# Side-chain requirements of a nanobody directed at a bacterial GIY-YIG domain protein

The surface covered by the binder is a mixed one, where strand residues lie alongside helices bearing acidic, basic and hydrophobic side chains. It belongs to a bacterial GIY-YIG domain-containing protein, and the binder is a 124-residue nanobody (VHH). All structures and outcomes described here come from computational predictions assessed at the interface, and none is measured.

Target sequence: MANRTYYVYLLSNKSGSVLYVGVTNDLQRRVLEHKSGYNPGSFTSRYKVHKLVWWEELPSPEEAIAREKQLKGGSRARKVQLIQAHNPQWLDLSQGWYD

Starting nanobody: QVQLVESGGGSVQAGGSLRLSCAASGSTLEAYRMAWFRQAPGKGREGVAVIHVFTYYADAVKGRFTISQDNAKNTLYLQMNSLKPEDTAMYYCAAANPWSYSSNSLSPEDYDYWGQGTQVTVSS

Predicted structure:
């Protein structure tokens, strides 16, 4: 019950034209890794996909992995609907996390 | 924000079936964790079923009720089979924002948006 929280999240580039789906058990650390270029060969480093535009919390790794697959296999329009339900201005939701 | 309207309640004999619907507007149901709750006279609101990626059911309804969601129609459903008099209650549709720590929560305090309810009455 007092187990770890899992996150499925969306990153975008500055314009919102490119989206990336990720899963983690430590959202703040993972978003910092994307922003800092910790893995310089990665997709998000190559295409500057660093803005956190959406996330949700899941209670298990199995549910988080299933959700990640749903979103990776789904349309761009589906992901845009999720973002706009709670972040219609496409703000960077991690703003202020690393000051 | 999301608005929720339930329908499909009514009176039925024990052993019968009903299908409840919850129509959503203002936002997509997929952006929320969705649930059905019920409240019998003189009792607290109790969780019935939860859906997001996976489904979860209260023990009292497991095997008899099925929660489902049609994203194209933006509608949540509860198929209720083998109904019993103790299933008599006001049934509510509820939605939780996705940053809650429990996606299978049956606790009403974890839900942010509620419908007005639809009455189900099961006679013996």
């Amino acid at each position: 019950m007092a187990n770890r929280t899992y996150y499925v999240y969306l990153l975008s580039n500055k314009s919102g034209s490119v989206l990336y789906v990720g899963v983690t058990n430590d959202l703040q650390r993972r978003v910092l890794e994307h922003k800092s270029g910790y893995n310089p060969g990665s997709f998000t480093s190559r295409y500057k996909v660093h803005k956190l535009v959406w996330w949700e919390e899941l209670p298990s790794p199995e549910e988080a992995i299933a959700r990640e697959k749903q979103l990776k296999g789904g349309s761009r329009a589906r992901k845009v609907q999720l973002i706009q339900a709670h972040n219609p201005q496409w703000l960077d939701l991690s703003q202020g996390w690393y000051d | 924000q999301v608005q929720l309207v339930e329908s499909g309640g009514g009176s039925v004999q024990a052993g019968g079936s009903l299908r409840l619907s919850c129509a959503a507007s203002g936002s997509t149901l997929e952006a929320y964790r969705m649930a059905w709750f019920r409240q019998a006279p003189g009792k607290g609101r109790e969780g019935v079923a939860v859906i997001h990626v996976f489904t979860y059911y209260a023990d009292a309804v497991k095997g008899r009720f099925t929660i489902s969601q049609d994203n194209a129609k933006n509608t949540l459903y509860l198929q209720m089979n083998s109904l019993k008099p103790e299933d008599t209650a006001m049934y509510y549709c509820a939605a939780a924002n996705p940053w809650s720590y429990s996606s299978n929560s049956l606790s009403p305090e974890d839900y942010d948006y509620w419908g007005q309810g639809t009455q189900v009455t099961v006679s013996s």

Numbering is sequential along each chain and follows no antibody scheme. At the outset, the nanobody's CDR1 meets the target's helical residues Arg67, Arg78, Leu82 and His86. CDR2 reaches target Glu56 and the stretch from Glu62 to Arg67, while CDR3 runs along the strand residues Trp55 to Glu57 and touches His86. Every mutation is made in the nanobody, and each mutant is compared with the parent sequence, meaning the best design up to that point.

## 1. Tyr101Thr

Tyr101Thr yields a binder predicted to grip the target about as firmly as the parent sequence. The CDR3 tyrosine rests against target Glu57, which the shorter threonine only grazes. The ring's contact therefore seems to contribute little, and the parent is retained.

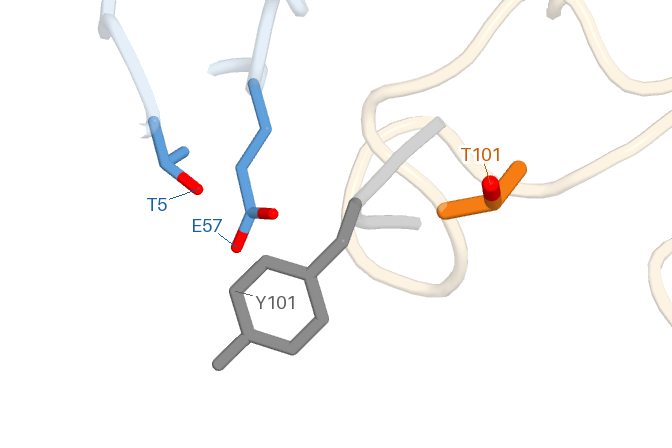
Tyr101Thr near target Thr5 and Glu57, with the old side chain in gray, the new one in orange and target residues in blue. Each close-up shows one of several predicted models, with close polar atoms joined by dashes; only those that persist from model to model count as bonds in the text.

## 2. Phe54Tyr

After Phe54Tyr, the modelled interface is plausibly less stable. In CDR2, phenylalanine lies against target Glu62, Glu63 and Ala66. Tyrosine keeps the glutamate contacts and hydrogen-bonds to the Glu62 backbone, but leaves Ala66. Accommodating the hydroxyl may shift the ring at a cost that the new bond does not repay. The mutation is discarded.

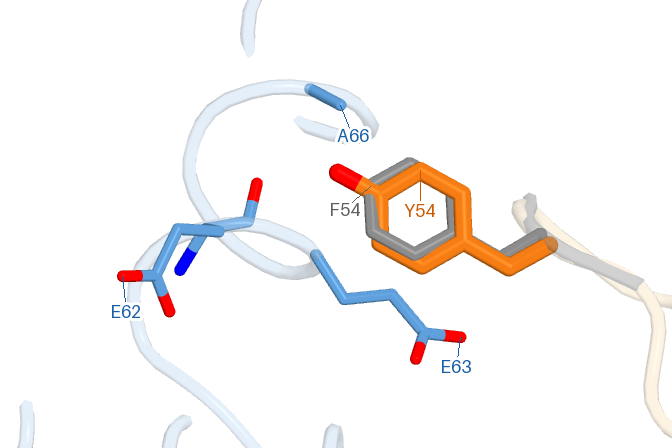
Phe54Tyr beside target Glu62, Glu63 and Ala66.

## 3. Tyr32Ser + Phe54Tyr

In this binder, Tyr32Ser + Phe54Tyr sharply reduces predicted binding. The parent's CDR1 Tyr32 leans on target His86, but the mutant cannot be placed reliably, so its contacts are unknown. Because Phe54Tyr alone does less harm, removing the Tyr32 ring probably adds to the damage. Neither mutation is kept.

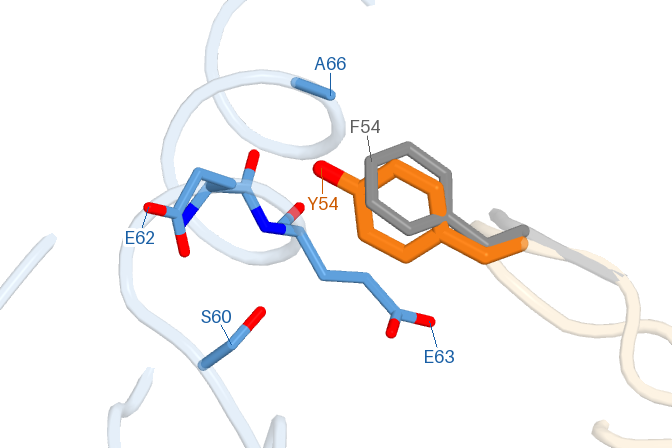
Phe54Tyr near target Glu62, Glu63 and Ala66, with the mutant superimposed on the parent's pose.

## 4. Trp99Arg

According to the model, Trp99Arg probably raises affinity for the target. The CDR3 tryptophan touches target Trp55 and His86, whereas arginine keeps only Trp55. The neighbouring residues adjust, with binder Asn97 replacing Pro98 against His86.

Arginine can lay its long chain and flat guanidinium group against an aromatic ring, and its charge may suit a strand carrying Glu56 and Glu57. No salt bridge appears, however, so this explanation is tentative. The mutant becomes the parent sequence.

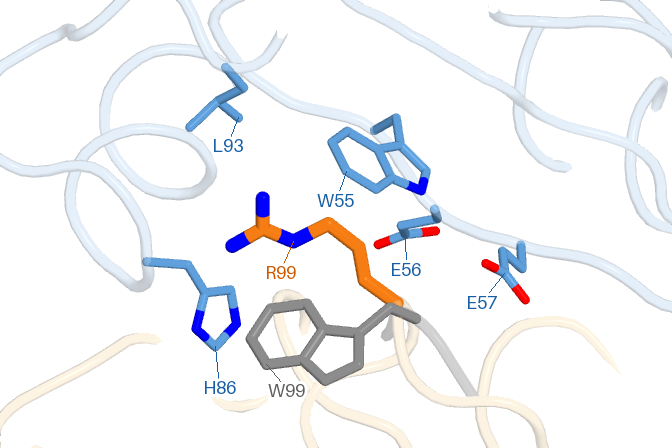
Trp99Arg among target Trp55, Glu56, Glu57, His86 and Leu93.

## 5. Glu30Gln

Glu30Gln counts as a severe setback for predicted binding. In the parent, this CDR1 glutamate forms salt bridges with target Arg67 and Arg78, packs against them and Leu82, and hydrogen-bonds to Arg67 through its backbone. The mutant has no dependable modelled pose. Since glutamine preserves the size of glutamate but lacks its charge, charge pairing is the likely requirement. Glu30 stays.

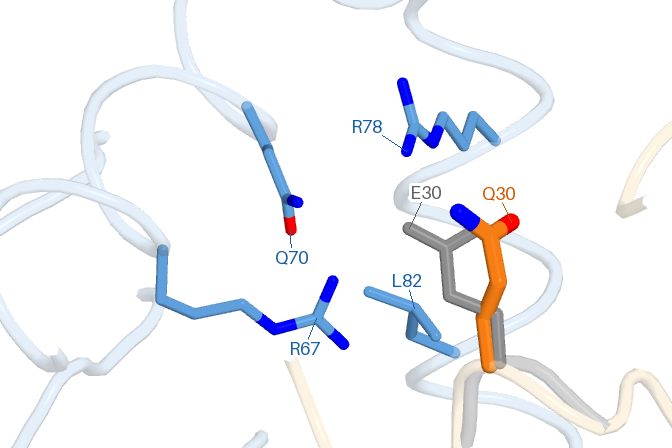
Glu30Gln near target Arg67, Gln70, Arg78 and Leu82, with the mutant overlaid on the parent's pose.

## 6. Phe54Lys + Pro98Leu

Phe54Lys + Pro98Leu gives a binder expected to hold the target more firmly than the parent sequence. In CDR2, lysine retains packing on target Glu63, but gives up the Glu62 and Ala66 contacts and a backbone hydrogen bond to Glu63 that Phe54 makes in this parent. In CDR3, leucine behaves like proline, resting on target Glu56 and pairing backbone to backbone with Glu57.

Elsewhere, binder Ala31 gains target Trp54, and binder His52 shifts its packing from Glu56 to Arg67. Binder Val53 leaves Ala66, and Asn97 leaves His86. Lysine may complement the acidic surroundings and leucine may relax the loop, but their contributions cannot be separated. Both are carried forward.

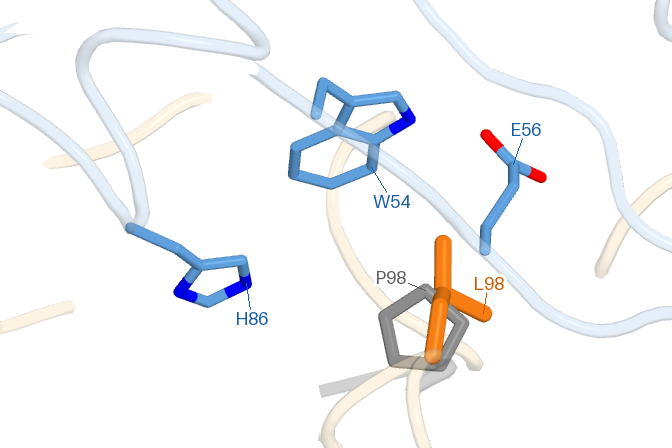
Pro98Leu beside target Trp54, Glu56 and His86.

## 7. Leu98Thr + Tyr101Leu

With Leu98Thr + Tyr101Leu, the predicted interface is plausibly as stable as before. Thr98 preserves leucine's contacts, including backbone pairing with target Glu57, and adds a hydrogen bond to Glu56. Leu101 keeps tyrosine's backbone bond to Glu57 and also settles against target Thr5, Glu57, Leu58 and Pro59.

Meanwhile, binder His52 returns its packing from Arg67 to Glu56, and Ala31 loses target Trp54. These gains and losses may cancel, and the parent stands.

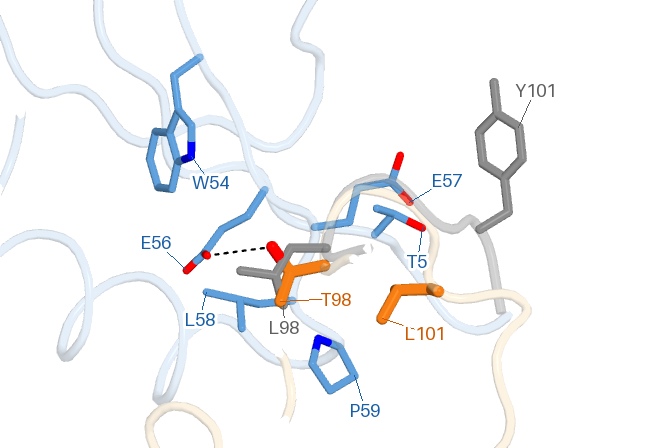
Leu98Thr + Tyr101Leu with target Thr5, Trp54, Glu56, Glu57, Leu58 and Pro59.

## 8. Ser100Gly

Ser100Gly strengthens this binder's computed binding. The CDR3 serine scarcely reaches target Glu57, whereas glycine hydrogen-bonds to it through the backbone. Next door, binder Arg99 gains a hydrogen bond to the backbone of target Trp55. Glycine permits main-chain angles that other residues disfavor, which may let the loop fit the strand more closely. This mutant becomes the parent sequence.

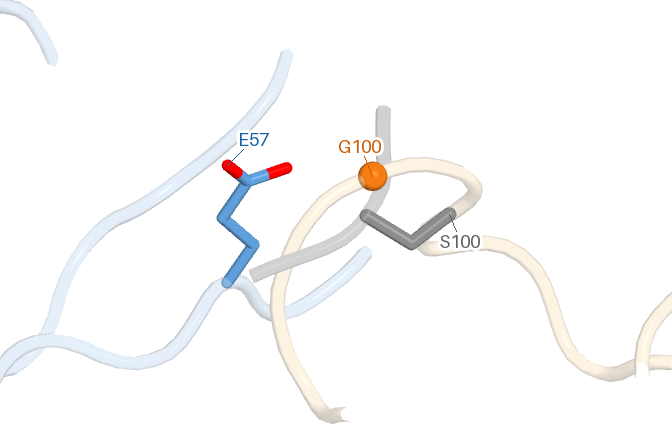
Ser100Gly next to target Glu57.

## 9. Leu29Ile

The model suggests that Leu29Ile leaves affinity essentially unaltered. Neither side chain at this CDR1 position makes lasting contact with the target, so exchanging one hydrophobic isomer for another plausibly matters little. Leu29 is retained.

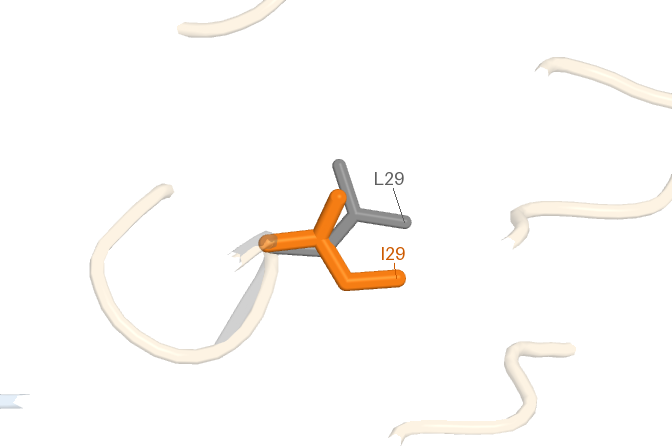
Leu29Ile, with no target residue near enough to be drawn.

## 10. Thr28Ile + Leu98Ile

Thr28Ile + Leu98Ile ranks as a major loss for predicted binding. In CDR1, Ile28 keeps threonine's contacts with target Gln81 and Leu82 and adds Arg78. In CDR3, Ile98 still touches target Glu56 and adds Trp54, but the backbone pairing with Glu57 disappears. Binder Glu30 also loses its packing and salt bridge with Arg67, and Ala31 leaves target Trp54.

The added packing seems a poor exchange for these polar bonds, although neither mutation can be blamed individually. Branching near the backbone at position 98 is not a sufficient explanation, since the similarly branched threonine preserves the pairing in mutant 7. Both mutations are discarded.

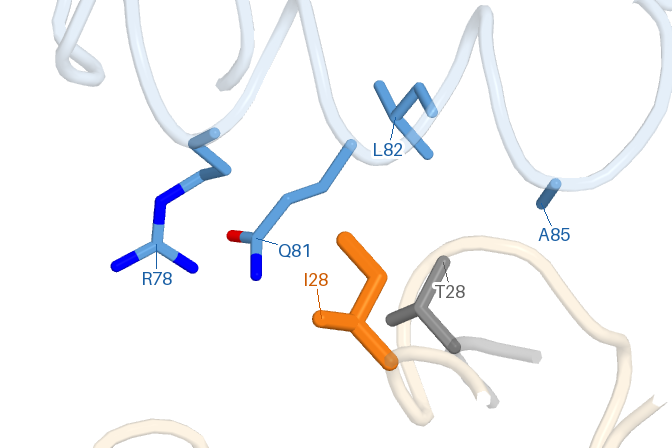
Thr28Ile beside target Arg78, Gln81, Leu82 and Ala85.

## 11. Ser103Ala

Ser103Ala produces a binder whose modelled grip matches that of the parent sequence. The CDR3 serine only brushes target Pro59, while alanine packs against it. A methyl group suits the nonpolar proline ring, but the contact is apparently too minor to matter, and Ser103 stays.

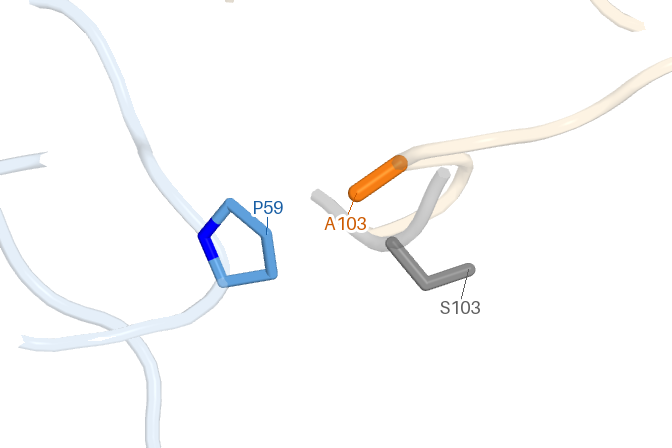
Ser103Ala next to target Pro59.

## 12. Tyr32Arg

The computed interface after Tyr32Arg is plausibly far less stable. Tyrosine rests on target His86, which arginine hardly touches, and binder Thr28 loses its contact with Leu82. A flexible, charged chain seems unable to replace the flat ring that helps seat CDR1 against this helix. The parent is retained.

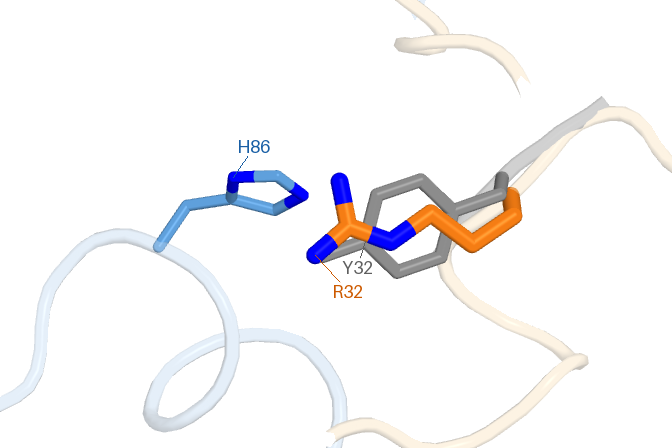
Tyr32Arg beside target His86.

## 13. Tyr32Asp

In this nanobody, Tyr32Asp greatly weakens predicted binding. No trustworthy pose emerges, so it is unclear what, if anything, replaces the contact with target His86. Aspartate is much shorter than tyrosine and lacks its broad face. With both charges faring badly, loss of the ring is the simpler explanation, and Tyr32 stays.

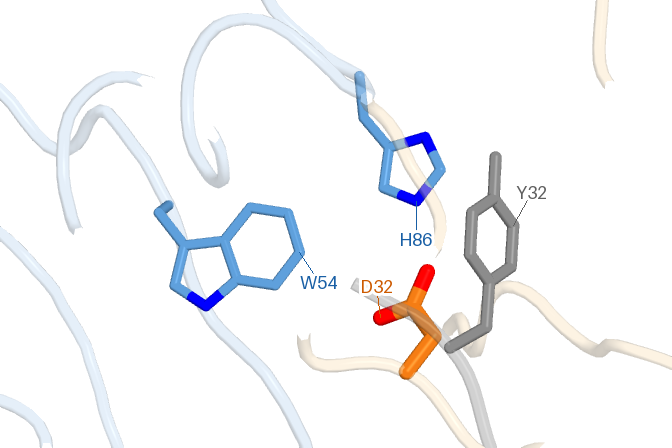
Tyr32Asp near target Trp54 and His86, with the mutant superimposed on the parent's pose.

## 14. Ser102Arg

By the model's account, Ser102Arg probably has little effect on affinity. The CDR3 serine lies against target Glu57 and Leu58, whereas arginine finds no persistent partner. Binder Ser103 gains packing on Pro59, perhaps compensating. Placing a positive charge near a glutamate evidently does not ensure a salt bridge. The parent is unchanged.

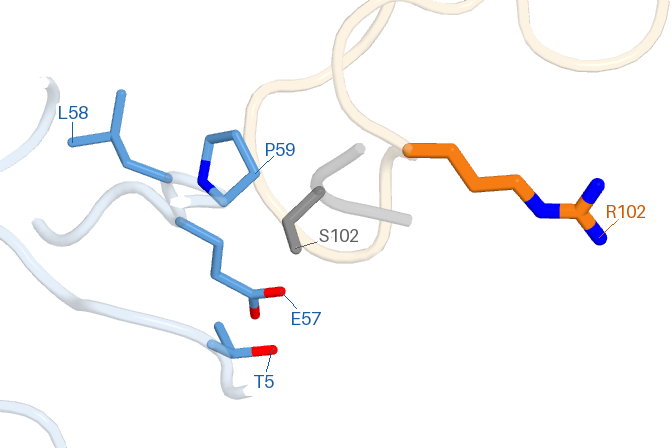
Ser102Arg near target Thr5, Glu57, Leu58 and Pro59.

## 15. His52Lys

His52Lys amounts to a heavy loss in expected binding. The CDR2 histidine hydrogen-bonds to target Glu56 and packs on Arg67. Lysine keeps neither interaction and brings its positive charge close to Arg67. A largely neutral histidine can sit between acidic and basic neighbours, whereas lysine is probably repelled by the arginine. His52 is kept.

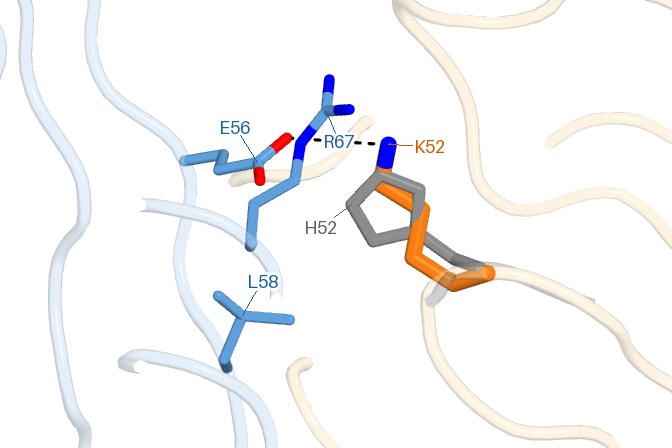
His52Lys among target Glu56, Leu58 and Arg67.

## 16. Tyr32Ser

Tyr32Ser yields a binder predicted to grip the target much less firmly than the parent sequence. Serine does not sustain tyrosine's contact with target His86. Binder Thr28 also loses its packing on Leu82, and Glu30 its packing on Arg67, which suggests that the ring supports the placement of CDR1 as a whole. The result agrees with mutant 3, and the mutation is discarded.

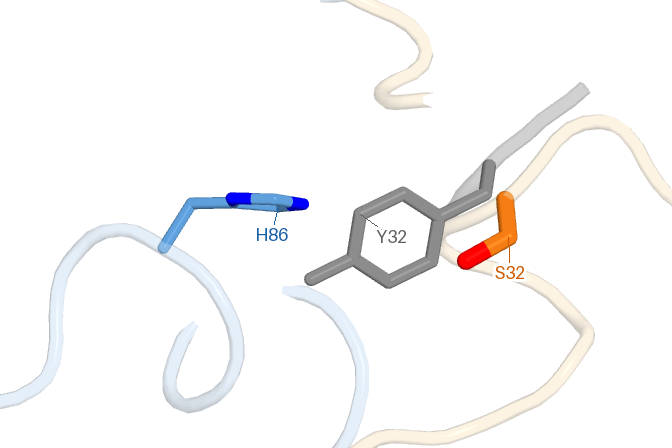
Tyr32Ser beside target His86.

## 17. Leu29Ile + Leu106Arg

Following Leu29Ile + Leu106Arg, the modelled interface is plausibly just as stable. Neither position 29 in CDR1 nor position 106 in CDR3 engages the target consistently, before or after mutation. As Leu29Ile alone is neutral, the added charge at 106 appears tolerated without being useful. The parent stands.

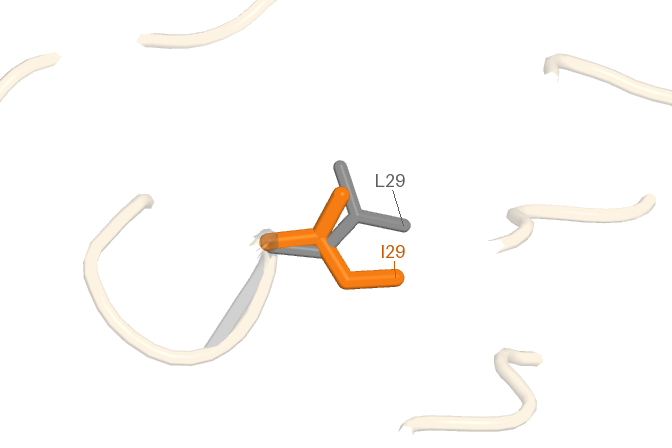
Leu29Ile, with no target residue within drawing range.

## 18. Ala96Gly + Leu106Arg

Ala96Gly + Leu106Arg does not appreciably alter this binder's predicted binding. Both CDR3 positions remain without a regular target partner. Binder Leu98 picks up target Trp54 and Ser103 picks up Pro59, possibly through a small adjustment of the loop, but without evident benefit. Neither mutation is adopted.

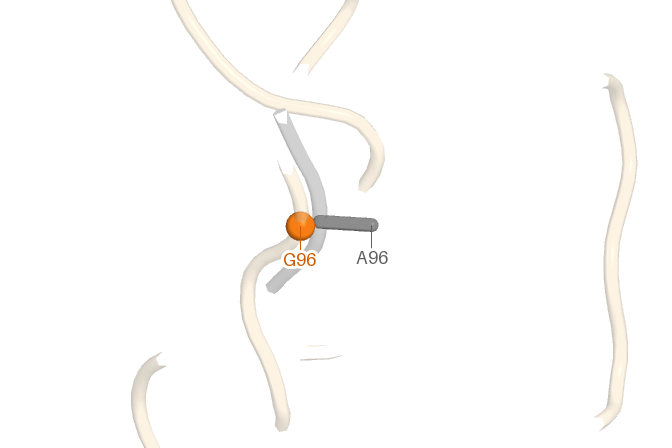
Ala96Gly, with no target residue close enough to appear.

## 19. Tyr32Gln

In the model, Tyr32Gln probably lowers affinity by a wide margin. Glutamine makes only a glancing contact with target His86, where tyrosine packs, and binder Glu30 loses its packing on Arg67. A longer neutral side chain thus fares poorly, like serine and the charged replacements, again pointing to the missing ring. The parent is retained.

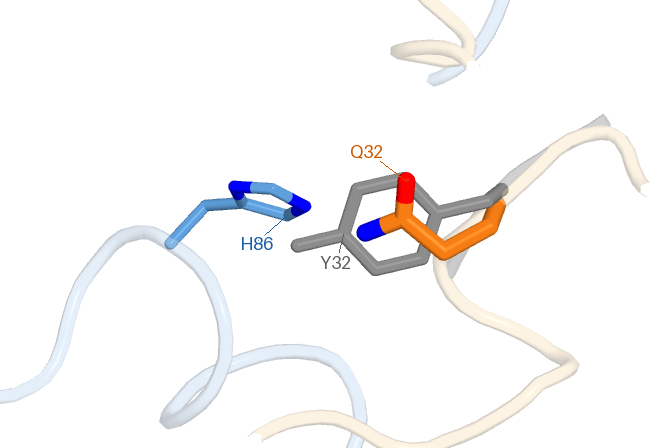
Tyr32Gln beside target His86.

## The resulting design and the preferences of the target

The best design is mutant 8, which carries Phe54Lys + Pro98Leu + Trp99Arg + Ser100Gly. Its predicted binding is far better than that of the starting nanobody, and its interface is modelled with confidence.

Final nanobody: QVQLVESGGGSVQAGGSLRLSCAASGSTLEAYRMAWFRQAPGKGREGVAVIHVKTYYADAVKGRFTISQDNAKNTLYLQMNSLKPEDTAMYYCAAANLRGYSSNSLSPEDYDYWGQGTQVTVSS

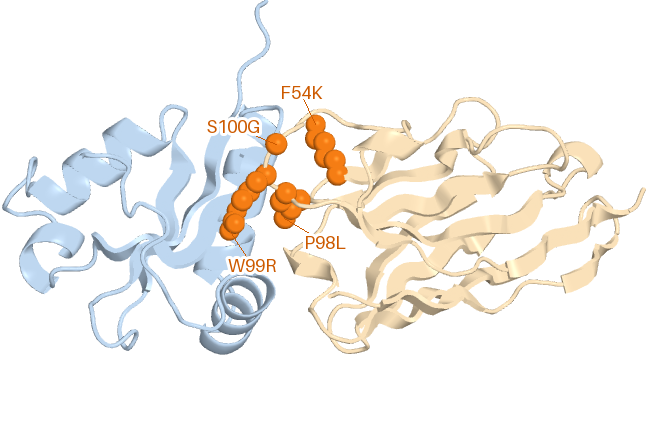
The whole final complex, with the target in pale blue, the binder in pale orange and side chains that differ from the start as orange spheres.

In CDR1, the predictions favor a negative charge at binder position 30, paired with target Arg67 and Arg78, and an aromatic ring at 32 against His86, although tyrosine is the only aromatic examined there. Binder Thr28 and Ala31 add packing on target Gln81 and Leu82 and on Trp54, respectively.

In CDR2, they favor histidine at 52, between target Glu56 and Arg67. Binder Val53, Lys54 and Tyr56 gather around target Glu63, with the tyrosine supplying a hydrogen bond. Lys54 is supported only in combination with Leu98.

In CDR3, they favor a loop that hydrogen-bonds along the target strand: Leu98 paired through its backbone with Glu57, Arg99 against Trp55 and a flexible glycine at 100. Binder positions 29, 96, 101 to 103 and 106 tolerate the substitutions examined but gain nothing from them.

The predictions argue against neutralizing binder Glu30, replacing Tyr32 with a polar or charged residue that lacks a ring, and introducing lysine at 52 or tyrosine at 54. They also disfavor extra hydrophobic packing that comes at the expense of the salt bridge to target Arg67 and the backbone pairing with target Glu57.